# Side-chain replacements in a minibinder against a thioredoxin-like protein

The target is a thioredoxin-like protein from the green algal family Scenedesmaceae, and its sequence may cover only one domain.

Target sequence: MLSSANQIAKTRQHAYTTTATRPCMRPLTSSRSLPRNHRNNAAHATAANIRQVNAEELEAAIAARDKPIVVDFFATWCGPCLLLAQELEKVAGELGEGIDVLKLDVDQNADLSTRLQIQGLPTMIFIGMDNNKPALRTEGLLPAETIKNIIKNEL

The starting binder had 64 residues: QNFHYKYILYPPELNIDDDDDPYYARAEVEDDGDDIEMRYYFRKGVSKKEKKEAKKMFKRIYKQ

Folding the sequences together gives this model.
């Protein structure tokens, strides 16, 4: 098997797209407002700056962001993911409007999760406002204090 | 309890020509309660300065 199979996969989009399927660069225009939603008034269940998104909503939110974003890739059967969600509620409550927390279910968004090479759960991606800095990605459970320090000091 | 942390610098990069590691830099942390081991991996072309800065960041994150 040639390593060119991987090179061909990367350039294959060039040959394949002559049939007019656009790559999915959805958030190109739009003014489509961010997915809003849902709101849940259950006490402490979900902070107001945490929401679940799909792949298109995630891309749009990143493109339109005006504050740092933390993306939480999870699955409903993943026990440590439940523990991380609790830590993220602490972080979102303490940092408030200074961040958005977006949650994405990898089983419902398998194409994006494969494209991002999500290998273990939970995975977080931290996106700051400086487009010249790489996004930070972590895998595994982190305490809220560590998550806050990443947002404050490393983005 | 075993903690297995990975801290990865991941550029929002869509087209990497090399068949190399898709991550700019990453660290694997294995903490089995007795010993802590950190291993660093870098994409080809990452400069010595960038590697040093990434290692400092990984160490700050873990120690916090």
């Amino acid at each position: 098997m040639l390593s060119s199979a991987n090179q061909i996969a990367k350039t294959r989009q060039h040959a394949y797209t002559t049939t007019a399927t656009r790559p999915c660069m959805r958030p190109l225009t739009s003014s489509r407002s961010l997915p809003r939603n849902h709101r849940n008034n259950a006490a402490h269940a979900t902070a107001a700056n945490i929401r679940q998104v799909n792949a298109e909503e995630l891309e749009a939110a990143i493109a339109a962001r005006d504050k740092p974003i933390v993306v939480d890739f999870f699955a409903t059967w993943c026990g440590p993911c439940l523990l991380l969600a609790q830590e993220l509620e602490k972080v979102a409550g303490e940092l408030g409007e200074g961040i958005d927390v977006l949650k994405l279910d990898v089983d419902q968004n398998a194409d994006l999760s494969t494209r991002l090479q999500i290998q273990g759960l939970p995975t977080m991606i931290f996106i700051g406002m400086d487009n010249n800095k790489p996004a930070l990605r972590t895998e595994g459970l982190l305490p809220a204090e560590t998550i806050k320090n990443i947002i404050k000091n490393e983005l | 309890q075993n903690f297995h942390y990975k801290y990865i610098l991941y550029p929002p990069e869509l087209n990497i020509d090399d068949d190399d590691d898709p991550y700019y830099a990453r660290a694997e942390v294995e903490d089995d309660g007795d010993d802590i081991e950190m291993r660093y991996y870098f994409r080809k072309g990452v400069s010595k300065k960038e590697k040093k800065e990434a290692k400092k960041m990984f160490k700050r994150i873990y120690k916090q």

The site centred on the target strand from Ala135 to Glu139, which paired with the binder's first strand. Beside it, the binder's helix rested against target Leu136, Ile150 and Glu154. All structures and binding effects described here were computed, and none was measured.

## Tyr7→Asp + Pro22→Gln

In the starting binder, Tyr7 lay against target Thr138 and Leu142, and loop residue Pro22 against target Gln117. With both replaced, predicted affinity fell. No reliable bound pose emerged. A small, charged aspartate probably covers leucine poorly, though the loss of proline may also have mattered.

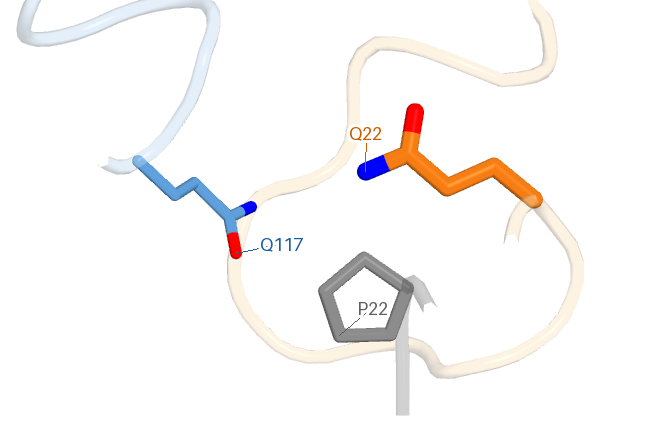
Pro22→Gln overlaid on the earlier pose near target Gln117, with the old side chain gray, the new one orange and target residues blue. These views use one predicted model apiece and draw its polar contacts as dashes; the text goes by what most predictions agree on, which may be fewer bonds.

## Lys6→His + Ile61→Glu

Binder Lys6 formed a backbone hydrogen bond and a salt bridge with target Glu139, while helix residue Ile61 touched target Leu136, Ile150 and Glu154. The modelled interaction became weaker, and the binder could not be placed with confidence. Glutamate would bring a negative charge to two hydrophobic side chains and an acid, a plausible penalty, but histidine's share is unknown.

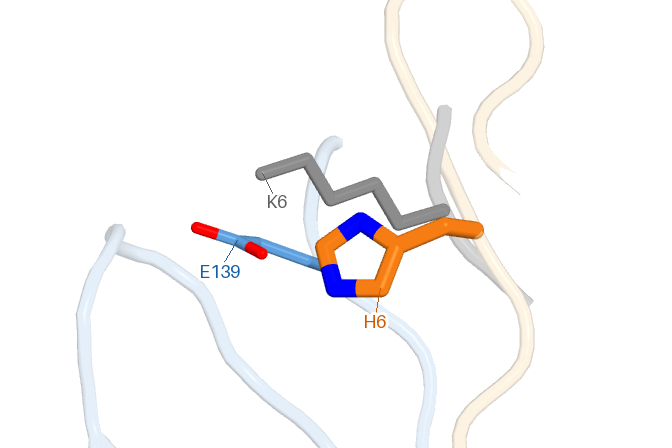
Lys6→His overlaid on the earlier pose beside target Glu139.

## Tyr7→Arg + Gln64→Phe

Binder Tyr7 covered target Thr138 and Leu142, and the terminal Gln64 hydrogen-bonded to target Asn149. Replacing them lowered predicted affinity and left the pose uncertain. Both charges had now fared poorly at position 7, suggesting a nonpolar preference, although neither was tested alone.

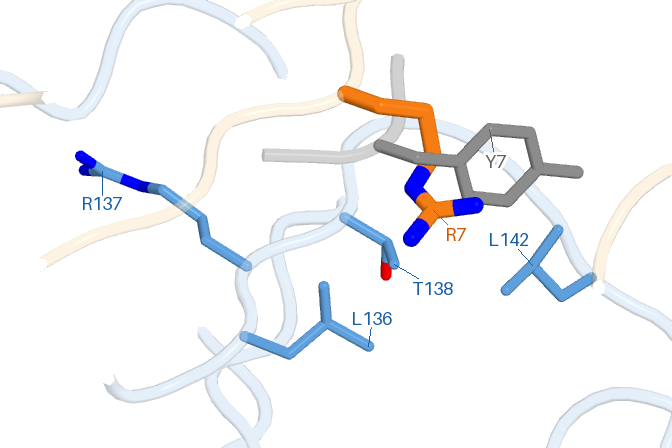
Tyr7→Arg overlaid on the earlier pose near target Thr138 and Leu142.

## His4→Lys + Ile16→Pro

Binder His4 only grazed target Glu139 and Gly140, as Ile16 did target Lys10. Predicted affinity stayed about level. Lys4 remained peripheral and Pro16 found no lasting partner. A shifted pose brought binder Phe3 onto target Leu141, Leu142 and Pro143, without evident benefit.

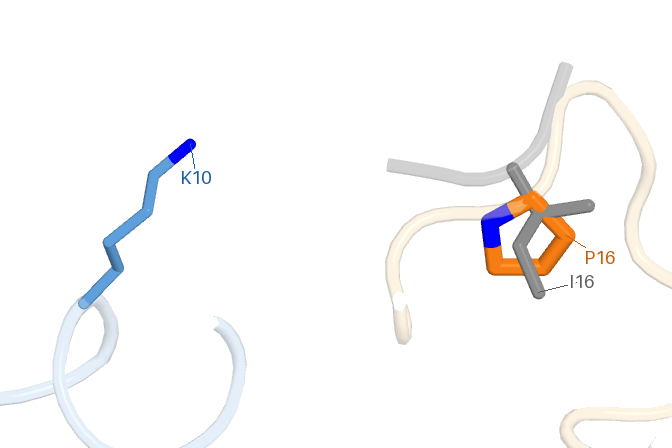
Ile16→Pro near target Lys10.

## Tyr5→Leu + Pro22→Arg

Binder Tyr5 rested on target Leu142, and Pro22 on target Gln117. The modelled interaction was essentially unchanged. In a shifted pose, Leu5 met target Gly140 and Arg22 just brushed target Gln117. Proline thus seemed dispensable, pointing to Tyr7→Asp as the likelier liability in the first design.

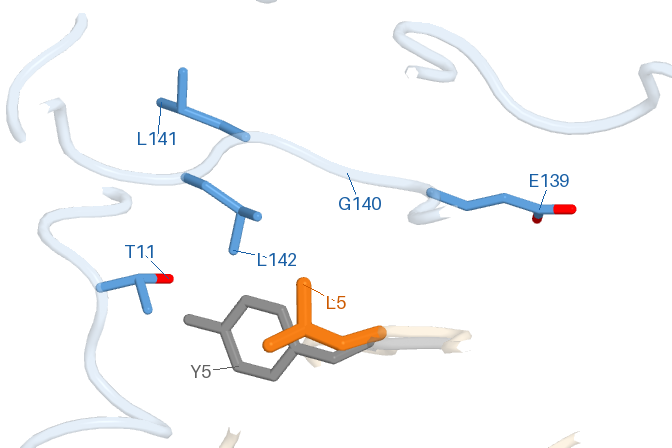
Tyr5→Leu near target Gly140 and Leu142, with the old binder overlaid on the new pose.

## Asp17→Leu

Asp17, in a binder loop, had no stable contact with the target. This single replacement raised predicted affinity, and the design became the running best. The pose adjusted, with Leu17 nestled against Leu58, Glu59 and Ile62 on a target helix. Leucine probably buried hydrophobic surface where aspartate would have been costly to strip of water and repelled by the glutamate.

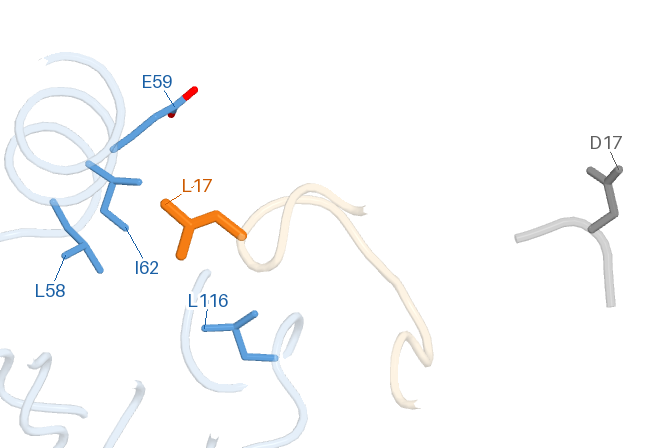
Asp17→Leu near target Leu58, Glu59 and Ile62, with the old binder overlaid on the new pose.

## Lys6→Leu + Ile8→Val

Binder Lys6 and Ile8 made backbone hydrogen bonds to target Glu139 and Arg137 respectively, with Lys6 adding its salt bridge. Predicted affinity hardly moved from the running best. The pose shifted, and both new residues only skimmed the target strand. The contacts do not explain why losing those bonds cost so little.

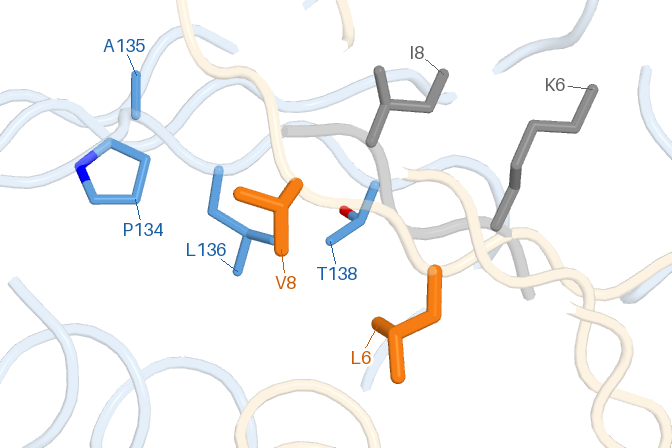
Lys6→Leu + Ile8→Val near target Ala135, Leu136 and Thr138, with the old binder overlaid on the new pose.

## Met57→His

Met57 reached from the binder's helix to target Leu136 and Glu154. Histidine there weakened the modelled interaction, and no dependable pose was found. Its rigid, polar ring presumably fitted this space less well than flexible, nonpolar methionine.

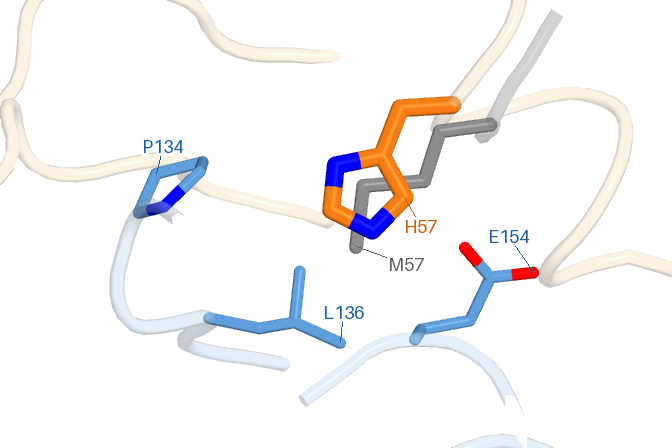
Met57→His near target Leu136 and Glu154.

## Lys6→Arg + Tyr7→Phe

In the running best, binder Lys6 paired with target Glu139, and Tyr7 leaned on target Thr138. Predicted affinity rose, and both replacements were carried forward. Arg6 kept the backbone bond and salt bridge, while Phe7 reached target Leu142 as well as Thr138. The shifted pose also put binder Tyr5 on target Leu142, though binder Gln64 left target Asn149. Better coverage of the leucine may explain the gain, but the two replacements cannot be separated.

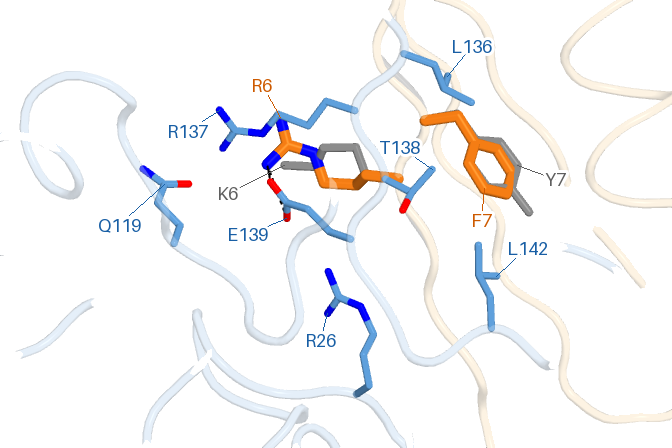
Lys6→Arg + Tyr7→Phe near target Thr138, Glu139 and Leu142, with the old binder overlaid on the new pose.

## Gln1→Ser + Ile8→Glu

Binder Gln1 had no regular partner, whereas Ile8 lay against target Arg137 and hydrogen-bonded to its backbone. The modelled interaction became far stronger, making this the running best. Glu8 preserved the backbone bond and added a salt bridge to target Arg137. Since Ser1 remained free, that charge pair is the likely cause, though it was not isolated. The accompanying shift brought binder Asp18 near target Glu59.

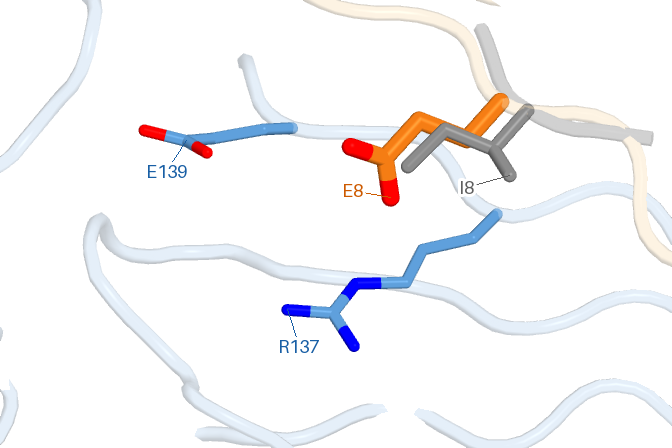
Ile8→Glu near target Arg137 and Glu139.

## Glu8→Ala + Tyr10→Arg

Binder Glu8 held the salt bridge to target Arg137, and Tyr10 lay against the same arginine while bonding to the backbone of target Ala135. Predicted affinity fell steeply. Both backbone bonds survived, but the salt bridge vanished and Arg10 touched target Ala135 instead of Arg137. Although binder Tyr23 moved onto that arginine, removing its acidic partner and adding a positive charge nearby probably outweighed this.

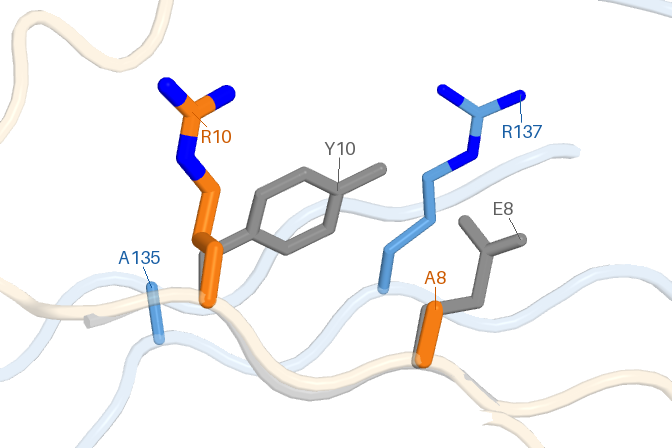
Glu8→Ala + Tyr10→Arg near target Ala135 and Arg137.

## Asp18→Lys + Lys63→Phe

Binder Asp18 sat near the like-charged target Glu59, and helix residue Lys63 made no consistent contact. With these replacements the modelled interaction strengthened, giving a new running best. Lys18 formed a salt bridge with target Glu59, and Phe63 settled on target Thr11 and Gln13. As the pose shifted, binder Asp21 and Tyr23 met target Met1 and Leu2. Repulsion turned into attraction, added ring contact, or both could account for the gain.

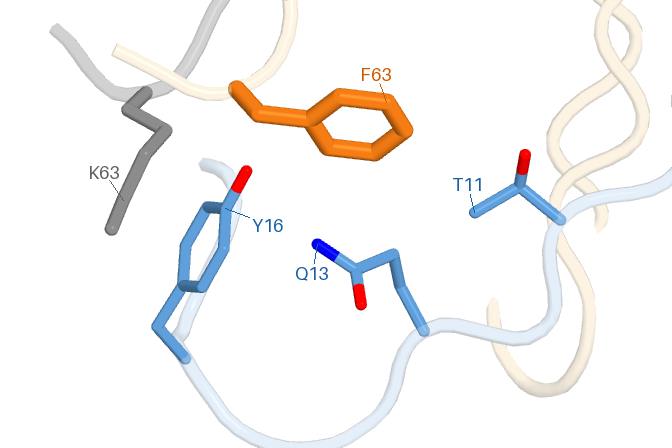
Lys63→Phe near target Thr11 and Gln13.

## Tyr24→Phe + Ile36→Val

On the binder's second and third strands, Tyr24 rested on target Pro134 and Ile36 grazed target Thr11 and Arg12. Predicted affinity held roughly steady. Phe24 still met the proline, suggesting the hydroxyl was unnecessary, and Val36 brushed target Gln13. The pose traded contacts at target Met1 and Leu2 for others at Arg115 and Thr146.

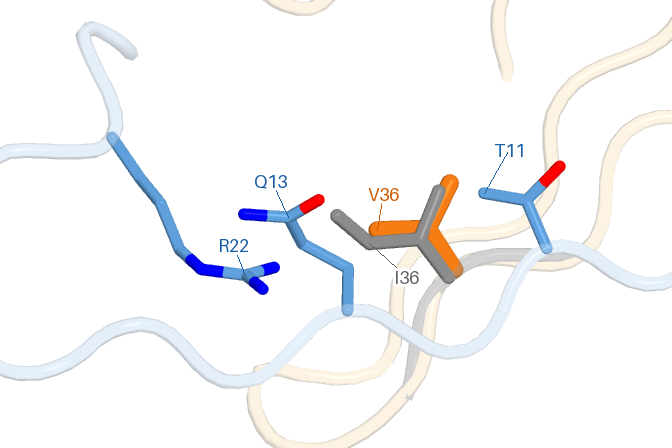
Ile36→Val near target Thr11 and Gln13.

## Asp19→Pro + Ile36→Val

Binder Asp19 had no persistent partner, and Ile36 only skirted target Thr11 and Arg12. The modelled interaction remained much the same. Pro19 stayed unengaged and Val36 lightly touched target Thr17, so both positions probably lay too far out to matter much.

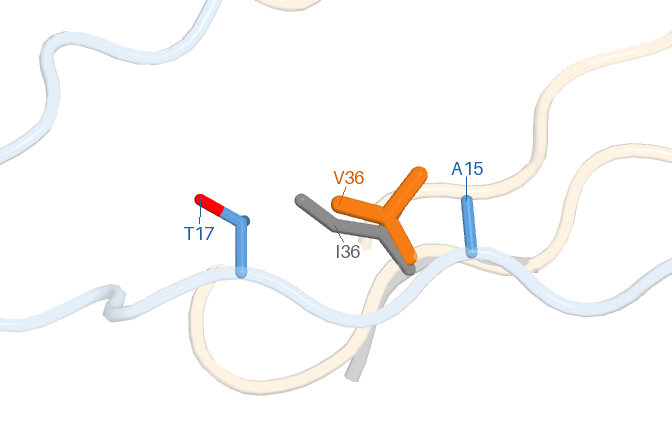
Ile36→Val near target Ala15 and Thr17, with the old binder overlaid on the new pose.

## Tyr5→Phe + Glu37→Arg

Binder Tyr5 lay on target Leu142, and Glu37 formed a salt bridge with target Lys10. There was no clear change in predicted affinity. Phe5 covered target Gly140 and Leu142, while Arg37 lost the bridge and merely grazed target Ile8. Either the bridge contributed little or phenylalanine offset its loss.

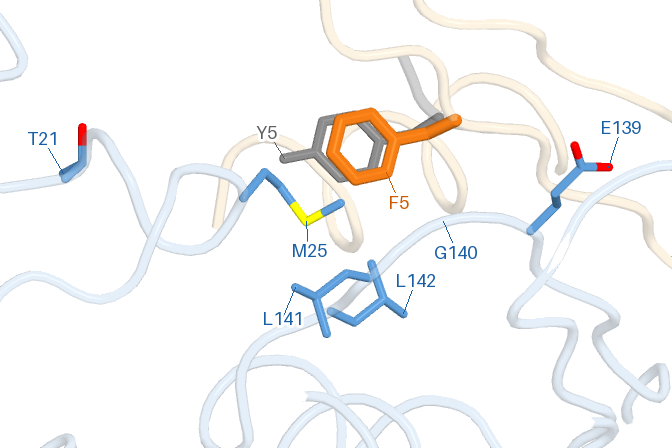
Tyr5→Phe near target Gly140 and Leu142.

## Phe7→Met + Arg60→Ala

Binder Phe7 spanned target Thr138 and Leu142, and helix residue Arg60 made a salt bridge with target Glu154. The modelled interaction became far weaker. Met7 reached only the threonine, and Ala60 gave up the bridge, making a hydrogen bond involving backbone with target Asn153 in the shifted pose. Either loss, or both, could underlie the drop.

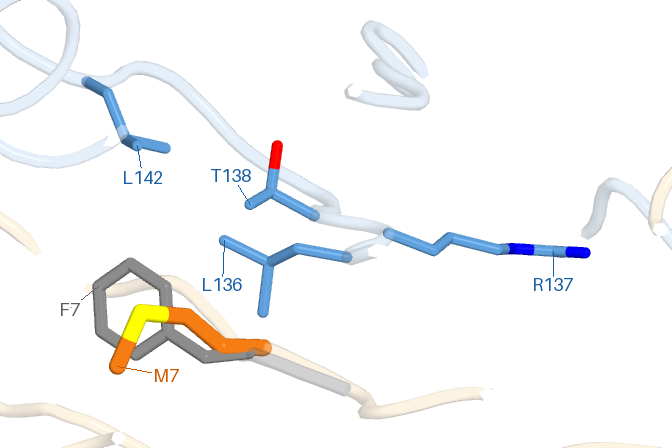
Phe7→Met near target Thr138 and Leu142.

## What the predictions favor

The best design overall was the one completed by Asp18→Lys + Lys63→Phe, which also carried Gln1→Ser + Lys6→Arg + Tyr7→Phe + Ile8→Glu + Asp17→Leu. Its predicted affinity was far above that of the starting binder, and its interface was modelled with confidence.

Final sequence: SNFHYRFELYPPELNILKDDDPYYARAEVEDDGDDIEMRYYFRKGVSKKEKKEAKKMFKRIYFQ

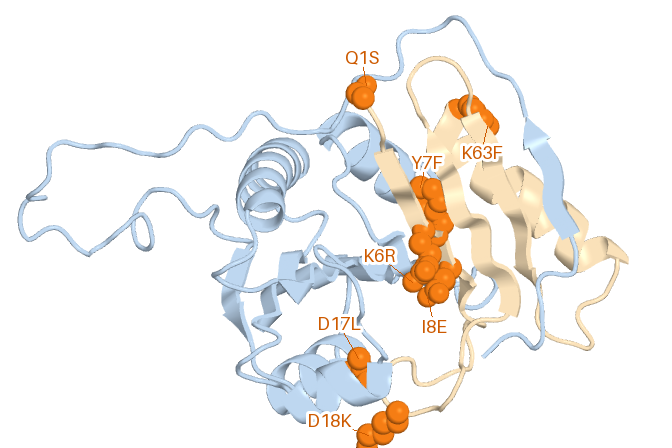
The final complex, with the target pale blue, the binder pale orange and side chains that differ from the start as orange spheres.

The predictions favor a binder strand paired with target Ala135 to Glu139, carrying an acid at position 8 for target Arg137 and an aromatic ring at position 7 for target Thr138 and Leu142. Arginine at binder position 6 suited target Glu139, although one design tolerated leucine there.

In the binder loop, they favor leucine at 17 against target Leu58 and Ile62, the only gain traced to a single replacement, and lysine at 18 facing target Glu59. On the binder helix, they support keeping Met57 and Arg60 by target Glu154, Ile61 on target Leu136 and Ile150, and Phe63 by target Thr11 and Gln13. Binder positions 4, 5, 16, 19 and 36 tolerated the replacements tried.

The predictions argue most directly against histidine at binder position 57. On the evidence of paired replacements, they also discourage a charge or methionine at 7, an acid at 61, alanine at 60, and alanine at 8 combined with arginine at 10.